The target was acyl carrier protein from Ureaplasma, a member of the family that carries growing fatty acid chains. The site lay mostly on helices, where a hydrophobic patch was bordered by acidic side chains and a few basic ones.

Target sequence: MDVRQTISKIAQQKKINLNQLVNEEANLKTLGIDSLAAMDLIVDIEDALNVRLSDEELVSIQTLGDLIKTFEKHV

Starting nanobody: QVQLVESGGGVVQAGGSLRLSCAASGSGYHIVEMAWYRQAPGNVRRLVAAIEVIFGDINYEDSVRGRFTISRDNAENTVSLQMNSLKPEDTAIYYCNVPAIRRKKKETYTSWGQGTQVTVSS

Predicted complex (target, then binder):
Amino acid sequence: MDVRQTISKIAQQKKINLNQLVNEEANLKTLGIDSLAAMDLIVDIEDALNVRLSDEELVSIQTLGDLIKTFEKHV
Amino acid sequence: QVQLVESGGGVVQAGGSLRLSCAASGSGYHIVEMAWYRQAPGNVRRLVAAIEVIFGDINYEDSVRGRFTISRDNAENTVSLQMNSLKPEDTAIYYCNVPAIRRKKKETYTSWGQGTQVTVSS
Repeated sequence: MDVRQTISKIAQQKKINLNQLVNEEANLKTLGIDSLAAMDLIVDIEDALNVRLSDEELVSIQTLGDLIKTFEKHV
Repeated sequence: QVQLVESGGGVVQAGGSLRLSCAASGSGYHIVEMAWYRQAPGNVRRLVAAIEVIFGDINYEDSVRGRFTISRDNAENTVSLQMNSLKPEDTAIYYCNVPAIRRKKKETYTSWGQGTQVTVSS
């Protein structure tokens, strides 16, 4: 399953604007995503990919690229 | 459910230091934030310091800024509060507070520790 496509699809369903993953260096906070919204998004991605991120992995996620790279390690 | 174990409270002279610790355990959730609250006799429970898990942002109550330091051990899901330059007005029961999101059901909930007494004598 393509992680980028999955993230894009889930973000669209949740009406979270990730700018179609164009700028992967963008910090999630500057995209208007607070910590609760980010965690809620992550839970949906975990469910869609049938994976679980550790707490150590969660703290590594600051940018959109971090989000993608972290999930790609599990697929 | 998140389970919390607090430690580190006690009695100290004004100007002294204490370090509080709170370890979170359990499964089936992601922690959103780890925080310390305190409640003095006859008062409501108030935020002292908080640290976000994902973004690492830290927030302090104004009266403790510069004296208290919150830190988190990511590997152990442990939050600590280093309390320096303690004052009698810091006397309170300190509670660990952990907002979390339950994975499969996406329920947000919060857990509280049992509280640990901090007493600052002049």

Both chains are numbered sequentially, without an antibody numbering scheme. All structures and outcomes came from a computer model's assessment of the interface, not from an assay.

The starting nanobody, the first working design, surrounded target Met39 with His30 and Val32 of CDR1, Ile54 of CDR2 and Ile101 of CDR3. Its Phe55 rested against target Leu28, Lys29, Asp34, Ser35 and Ala38.

The first mutant changed Lys104 to Arg and Lys106 to His in CDR3, and predicted binding was about the same. Lys106 had formed salt bridges with target Asp40 and Asp44, whereas histidine hydrogen-bonded to Asp44 and Asp47, apparently a fair exchange. Arg104 only grazed target Asp47.

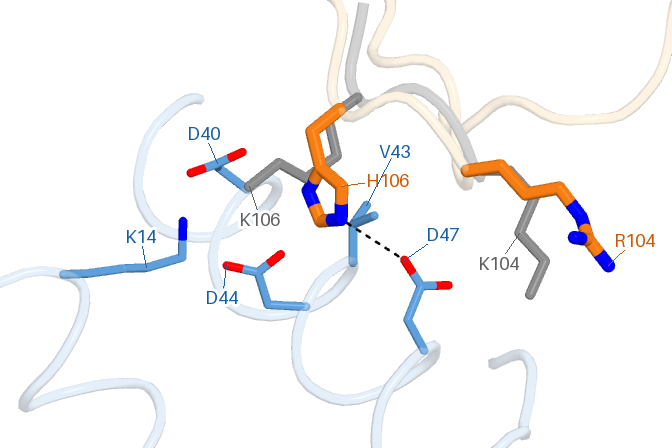
Lys106 to His and Lys104 to Arg, with old side chains gray, new ones orange, and target Asp40, Asp44 and Asp47 among the residues in blue. The close-ups each come from a single predicted structure, whose polar contacts are dashed; only those that persist from model to model count as bonds in the text.

Changing Glu52 to Gln in CDR2 and Lys106 to Arg left the modelled interface about as good as before. Gln52 settled against target Ser35. Arg106 paired with target Asp44 and Asp47, trading one acidic partner for another.

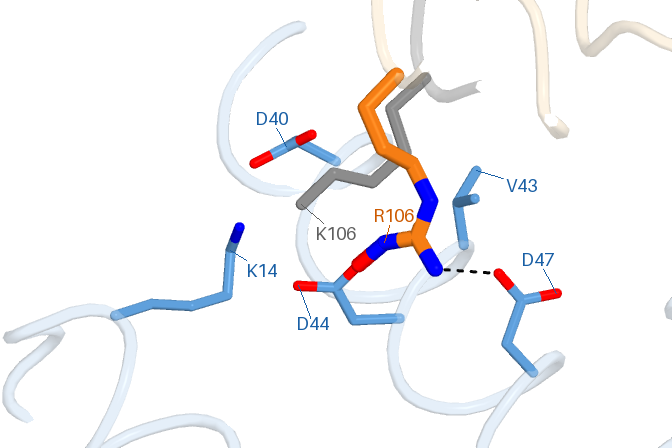
Lys106 to Arg beside target Asp40, Val43, Asp44 and Asp47.

Ile31 to Leu in CDR1, with Glu52 to Leu, made little difference to the calculation. Both positions were peripheral before and after, with 31 brushing target Met39 and 52 brushing target Ser35.

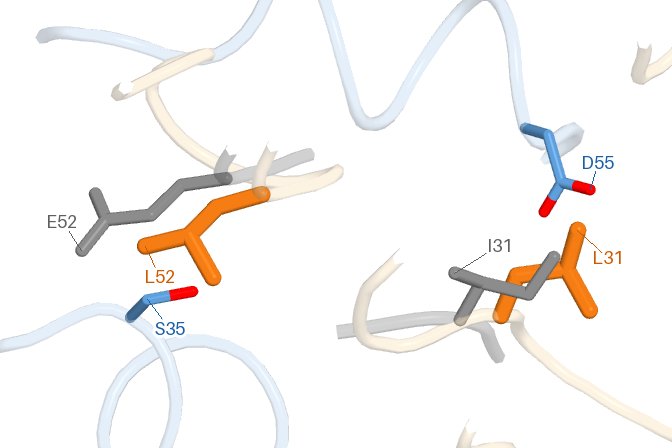
Ile31 to Leu and Glu52 to Leu, with target Ser35 and Asp55.

With His30 to Met and, in CDR2, Asp57 to Gln, the nanobody was expected to bind about equally well. Methionine lost the hydrogen bond to target Glu46 but added packing against Val43, perhaps in compensation. Gln57 held target Lys29 by a hydrogen bond instead of a salt bridge.

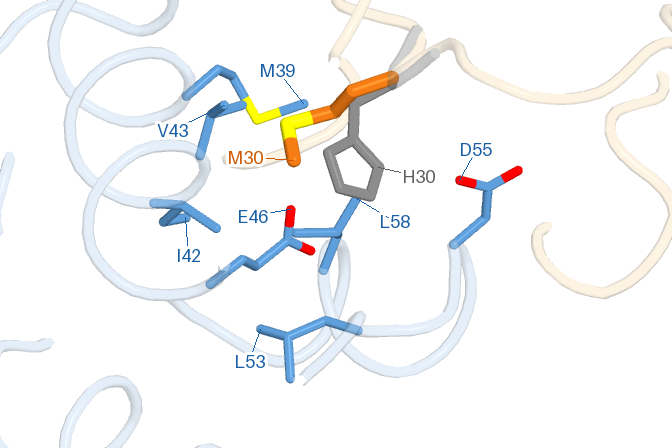
His30 to Met among target Met39, Val43, Glu46 and Leu58.

Ile31 to Val and Ile54 to Val were together neutral in the model. Valine, one carbon smaller, preserved the hydrophobic contact between position 54 and target Met39, although a backbone hydrogen bond to target Gln62 disappeared.

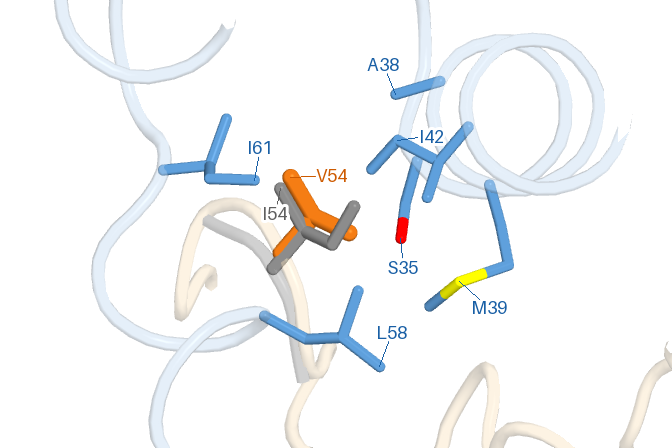
Ile54 to Val near target Ala38, Met39, Ile42 and Leu58.

Ile54 to Tyr, with Thr108 to Trp in CDR3, was predicted to impair binding. The model could not place this mutant reliably, so no new contacts explained the result. Either large ring may have been hard to fit, at 54 near target Met39 or at 108 near target Leu36.

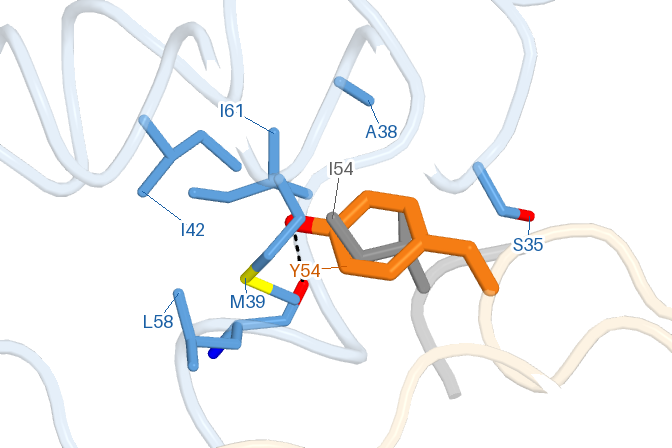
Ile54 to Tyr, with target Ser35, Met39 and Ile61.

Combining Ile54 to Tyr with Phe55 to Arg made the nanobody far less likely to bind, by the model. Again its placement was uncertain. Exchanging a well-packed ring for a flexible, charged side chain plausibly added to any cost of the tyrosine.

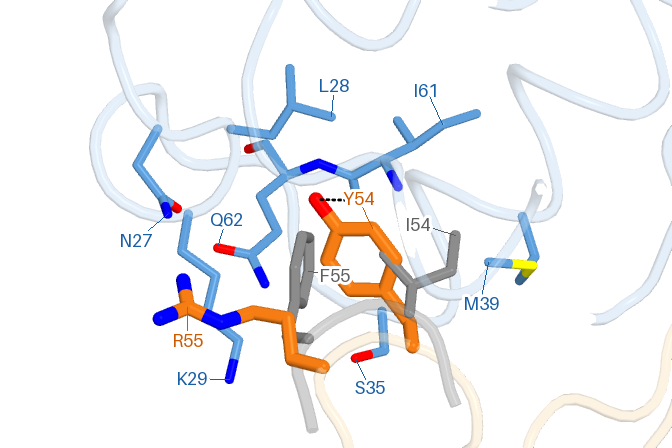
Ile54 to Tyr and Phe55 to Arg, with target Leu28, Lys29, Ser35 and Met39.

The next mutant carried Ile31 to Trp, Ile54 to Leu, Lys106 to Asn and Thr108 to Ile, and predicted binding hardly moved. Leu54 found hydrophobic partners in target Ala38, Ile42 and Leu58, Ile108 met target Leu36, and Trp31 stayed peripheral. Asn106 hydrogen-bonded to target Asp40 and Asp44, suggesting that this position did not need a charge.

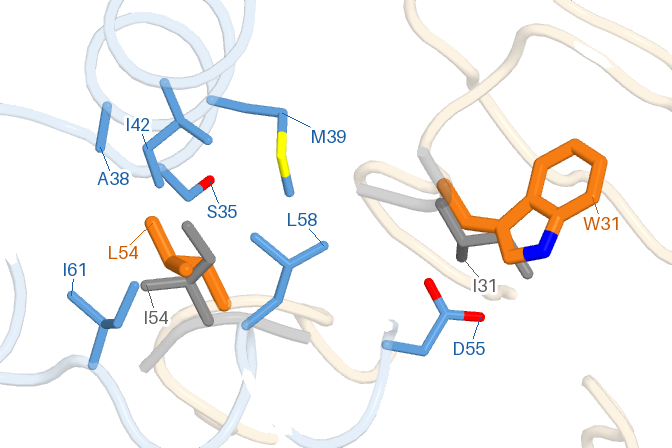
Ile54 to Leu and Ile31 to Trp, with target Ala38, Ile42, Asp55 and Leu58.

When Gly56 to Gln in CDR2 was paired with Arg103 to His in CDR3, the modelled interface improved. Glutamine reached the backbone of target Val59 with a hydrogen bond, where glycine had made no lasting contact. Arg103 had formed a salt bridge with target Glu46 but lay close to the positive target Arg52, with which histidine instead formed a hydrogen bond. The added bonds or the relief of repulsion could have been responsible. This mutant replaced the starting nanobody as the working design.

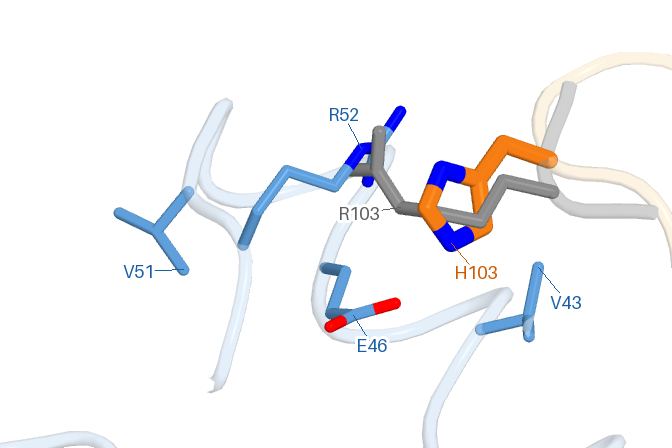
Arg103 to His beside target Glu46 and Arg52.

Ile31 to Thr, Val32 to Lys, Ile54 to Asp and Lys104 to Asp were, as a set, strongly disfavored by the calculation. No dependable pose emerged. Val32 and Ile54 had covered target Leu36, Met39 and Leu58, where burying a charge would probably be costly, and Asp104 may have repelled target Asp47.

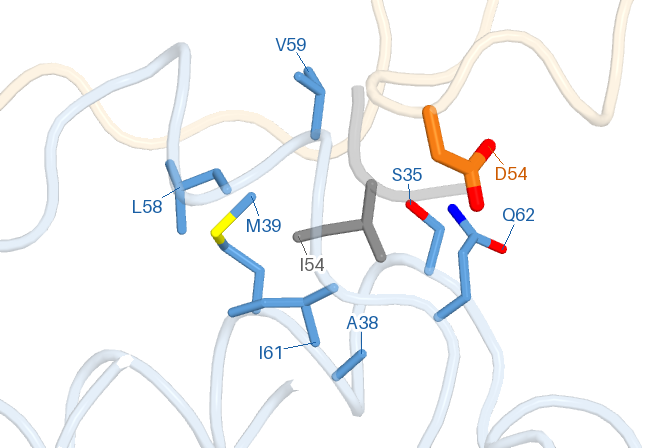
Ile54 to Asp, laid onto the working design's pose, near target Met39, Leu58 and Gln62.

A mutant with Ile54 to Leu, Phe55 to Leu, Ile101 to Val and Arg102 to Leu was expected to be a weaker binder. Of the ring's five target partners, Leu55 retained only Lys29. That loss was a likely cause, since Leu54 had been tolerated earlier, Val101 still met target Met39, and Arg102 had scarcely touched the target.

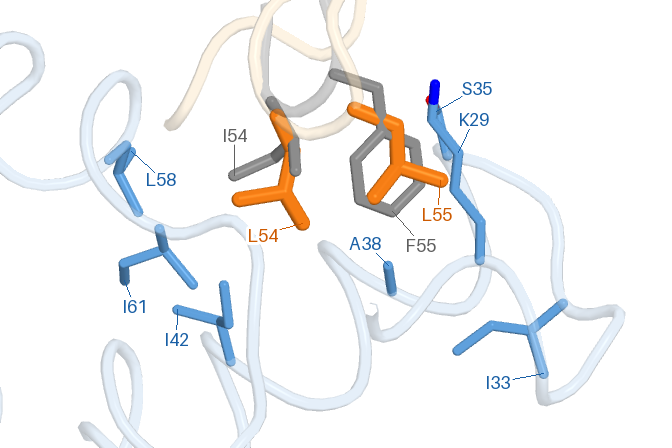
Phe55 to Leu and Ile54 to Leu, with target Lys29, Ala38 and Ile61.

His30 to Arg, with Ile58 to Thr in CDR2, was predicted to improve binding, and both entered the working design. Histidine had offered one hydrogen bond to target Glu46. Arginine lay across target Met39, Val43 and Leu58, formed salt bridges with Glu46 and Asp55, and hydrogen-bonded to the Leu53 backbone. Its long stem and charged tip seemed well suited to a hydrophobic patch with an acidic rim. Binder position 58 made no stable contact in either form.

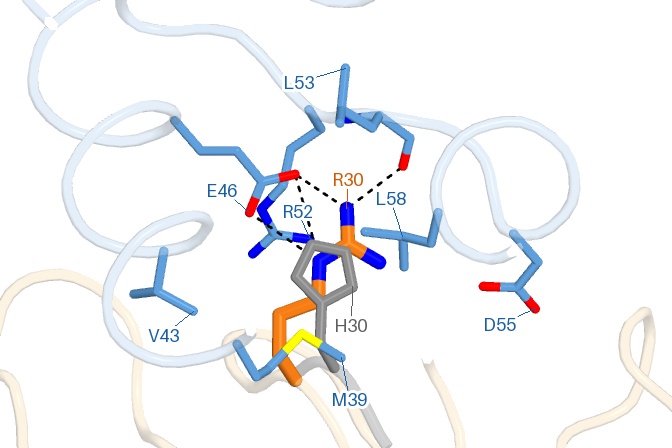
His30 to Arg among target Met39, Glu46, Leu53 and Asp55.

Lys104 to Arg with Lys106 to Asn was favored by the calculation, and both were carried forward. Arg104 kept a backbone hydrogen bond to target Asp47, added packing and another bond there, and reached target Asn50. Asn106 only skimmed target Asp44, against which lysine had rested. Each mutation had appeared in a neutral mutant, so the benefit may have depended on their pairing or on the intervening changes.

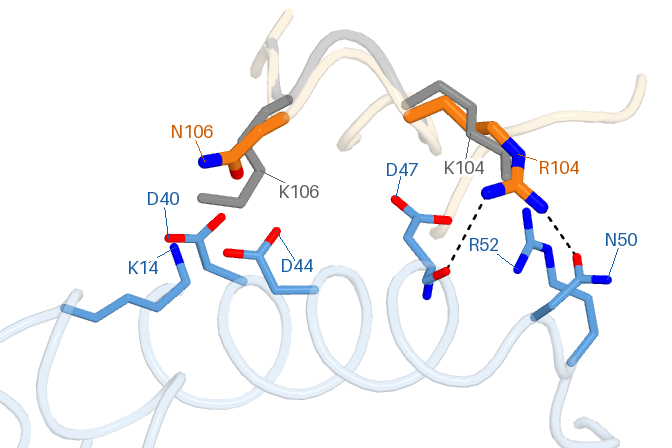
Lys104 to Arg and Lys106 to Asn, with target Asp44, Asp47 and Asn50.

With Glu52 to Arg, Phe55 to Leu, Asp57 to Asn and Arg104 to Gly, the modelled interface deteriorated sharply. Leu55 lost target Asp34, Ser35 and Ala38, Asn57 gave up the salt bridge to target Lys29, and Gly104 kept only its backbone bond to target Asp47. Binder position 52 still met target Ser35. Several losses probably added up.

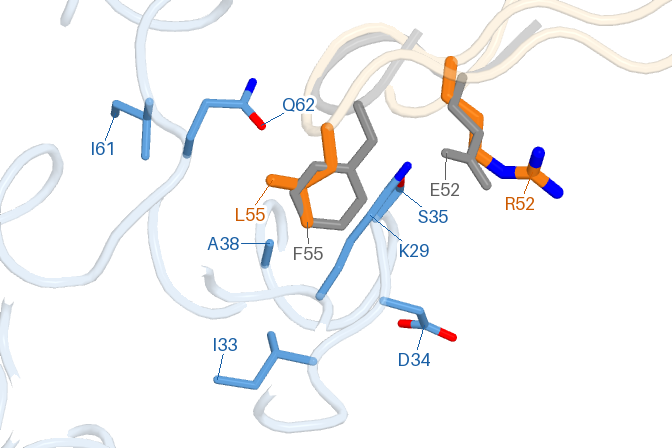
Phe55 to Leu and Glu52 to Arg near target Lys29, Asp34, Ser35 and Ala38.

Phe55 to Trp, with Lys105 to Thr, Thr108 to Val and Tyr109 to Thr in CDR3, gave what was expected to be a stronger binder, which became the working design. Tryptophan preserved most of the aromatic packing and, having a ring NH that phenylalanine lacks, could hydrogen-bond to the backbone of target Ile33. The other three positions had little or no target contact, making Trp55 the likeliest contributor, though it was not tested alone.

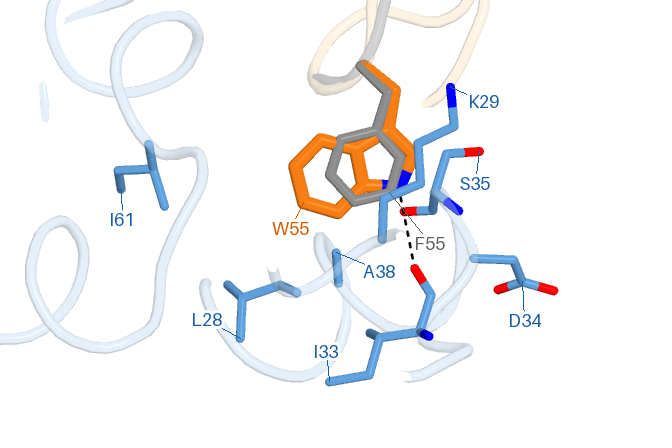
Phe55 to Trp among target Leu28, Lys29, Ile33 and Ala38.

Tyr29 to Phe in CDR1, Arg30 to Met, Glu52 to Pro and Arg104 to Tyr together made binding less likely, by the model. Met30 packed broadly but could not keep the salt bridges to target Glu46 and Asp55, and Pro52 drew back from target Ser35. New contacts from Tyr104 to target Asp47 and Arg52 apparently did not compensate. Position 29 of the binder remained outside the interface.

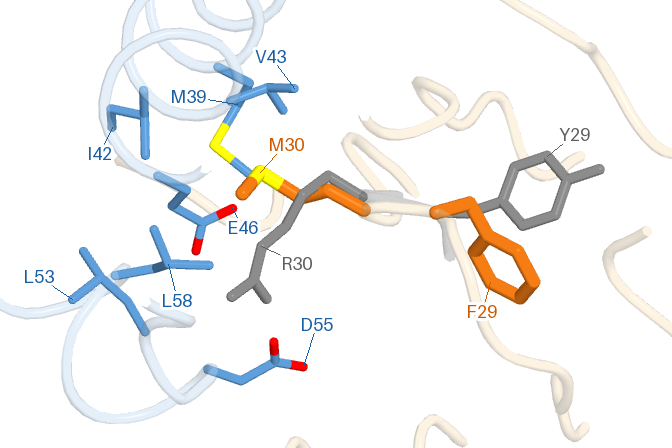
Arg30 to Met and Tyr29 to Phe, with target Met39, Glu46 and Asp55.

Arg30 to His with Asp57 to Trp was predicted to impair binding. Histidine restored the earlier hydrogen bond to target Glu46 at the expense of both salt bridges, while Trp57 could not pair with the charge of target Lys29. Either loss could have mattered.

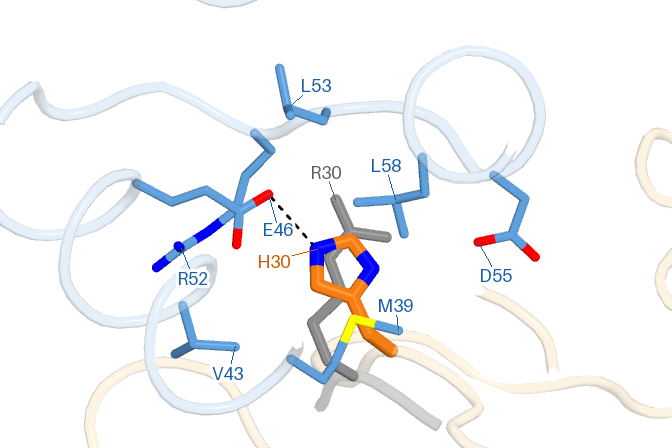
Arg30 to His beside target Met39, Glu46, Asp55 and Leu58.

Trp55 to Gly, Arg102 to Glu, Arg104 to Tyr and Asn106 to His produced what was expected to be a much weaker binder. Glycine abandoned the target surface formed by Leu28, Lys29, Ser35 and Ala38, and Arg30 lost its bridge to target Asp55. Tyr104 and His106 kept their predecessors' hydrogen bonds and position 102 remained marginal, so the missing ring was the most plausible cause.

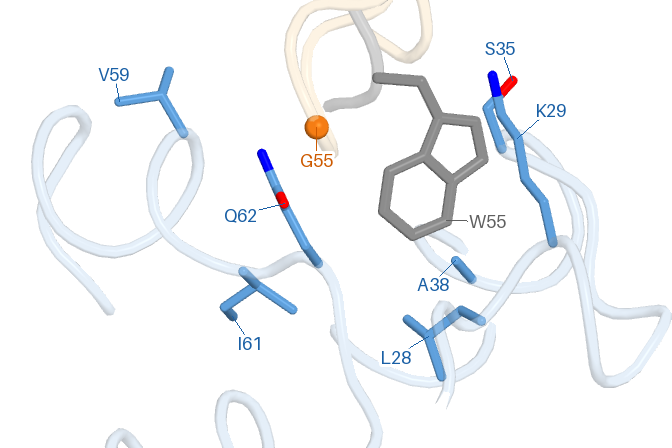
Trp55 to Gly, with target Leu28, Lys29, Ser35 and Ala38.

The best design overall was the one that introduced Trp55, and the calculation favored it greatly over the start. It carried Arg30, Trp55, Gln56, Thr58, His103, Arg104, Thr105, Asn106, Val108 and Thr109.

Final sequence: QVQLVESGGGVVQAGGSLRLSCAASGSGYRIVEMAWYRQAPGNVRRLVAAIEVIWQDTNYEDSVRGRFTISRDNAENTVSLQMNSLKPEDTAIYYCNVPAIRHRTNEVTTSWGQGTQVTVSS

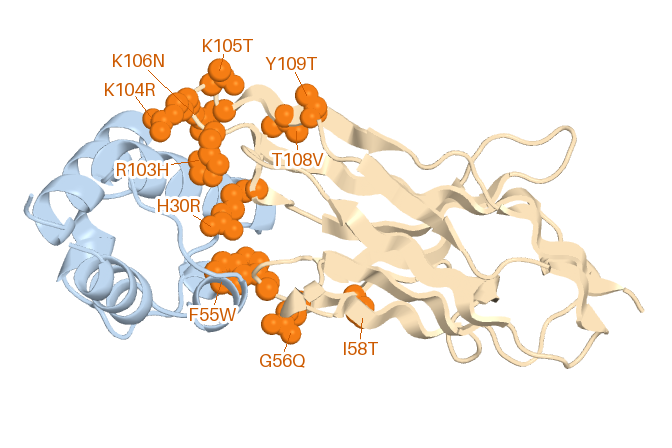
The final complex, with the target pale blue, the binder pale orange and side chains that differ from the start as orange spheres.

Against this target, the predictions favored an aromatic ring at binder position 55, with tryptophan in the best design, and an arginine at 30 that crossed the hydrophobic patch to reach target Glu46 and Asp55. They favored keeping aliphatic side chains at 32, 54 and 101 around target Met39, and an acidic or hydrogen-bonding residue at 57 for target Lys29. In CDR3, His103, Arg104 and Asn106 met the acidic rim through hydrogen bonds, with 106 accepting several polar side chains. The changes to avoid, judged from mutants that each combined several, were removing the ring at 55, giving up Arg30, placing tyrosine at 54, and putting charges at 32 and 54 against the hydrophobic patch.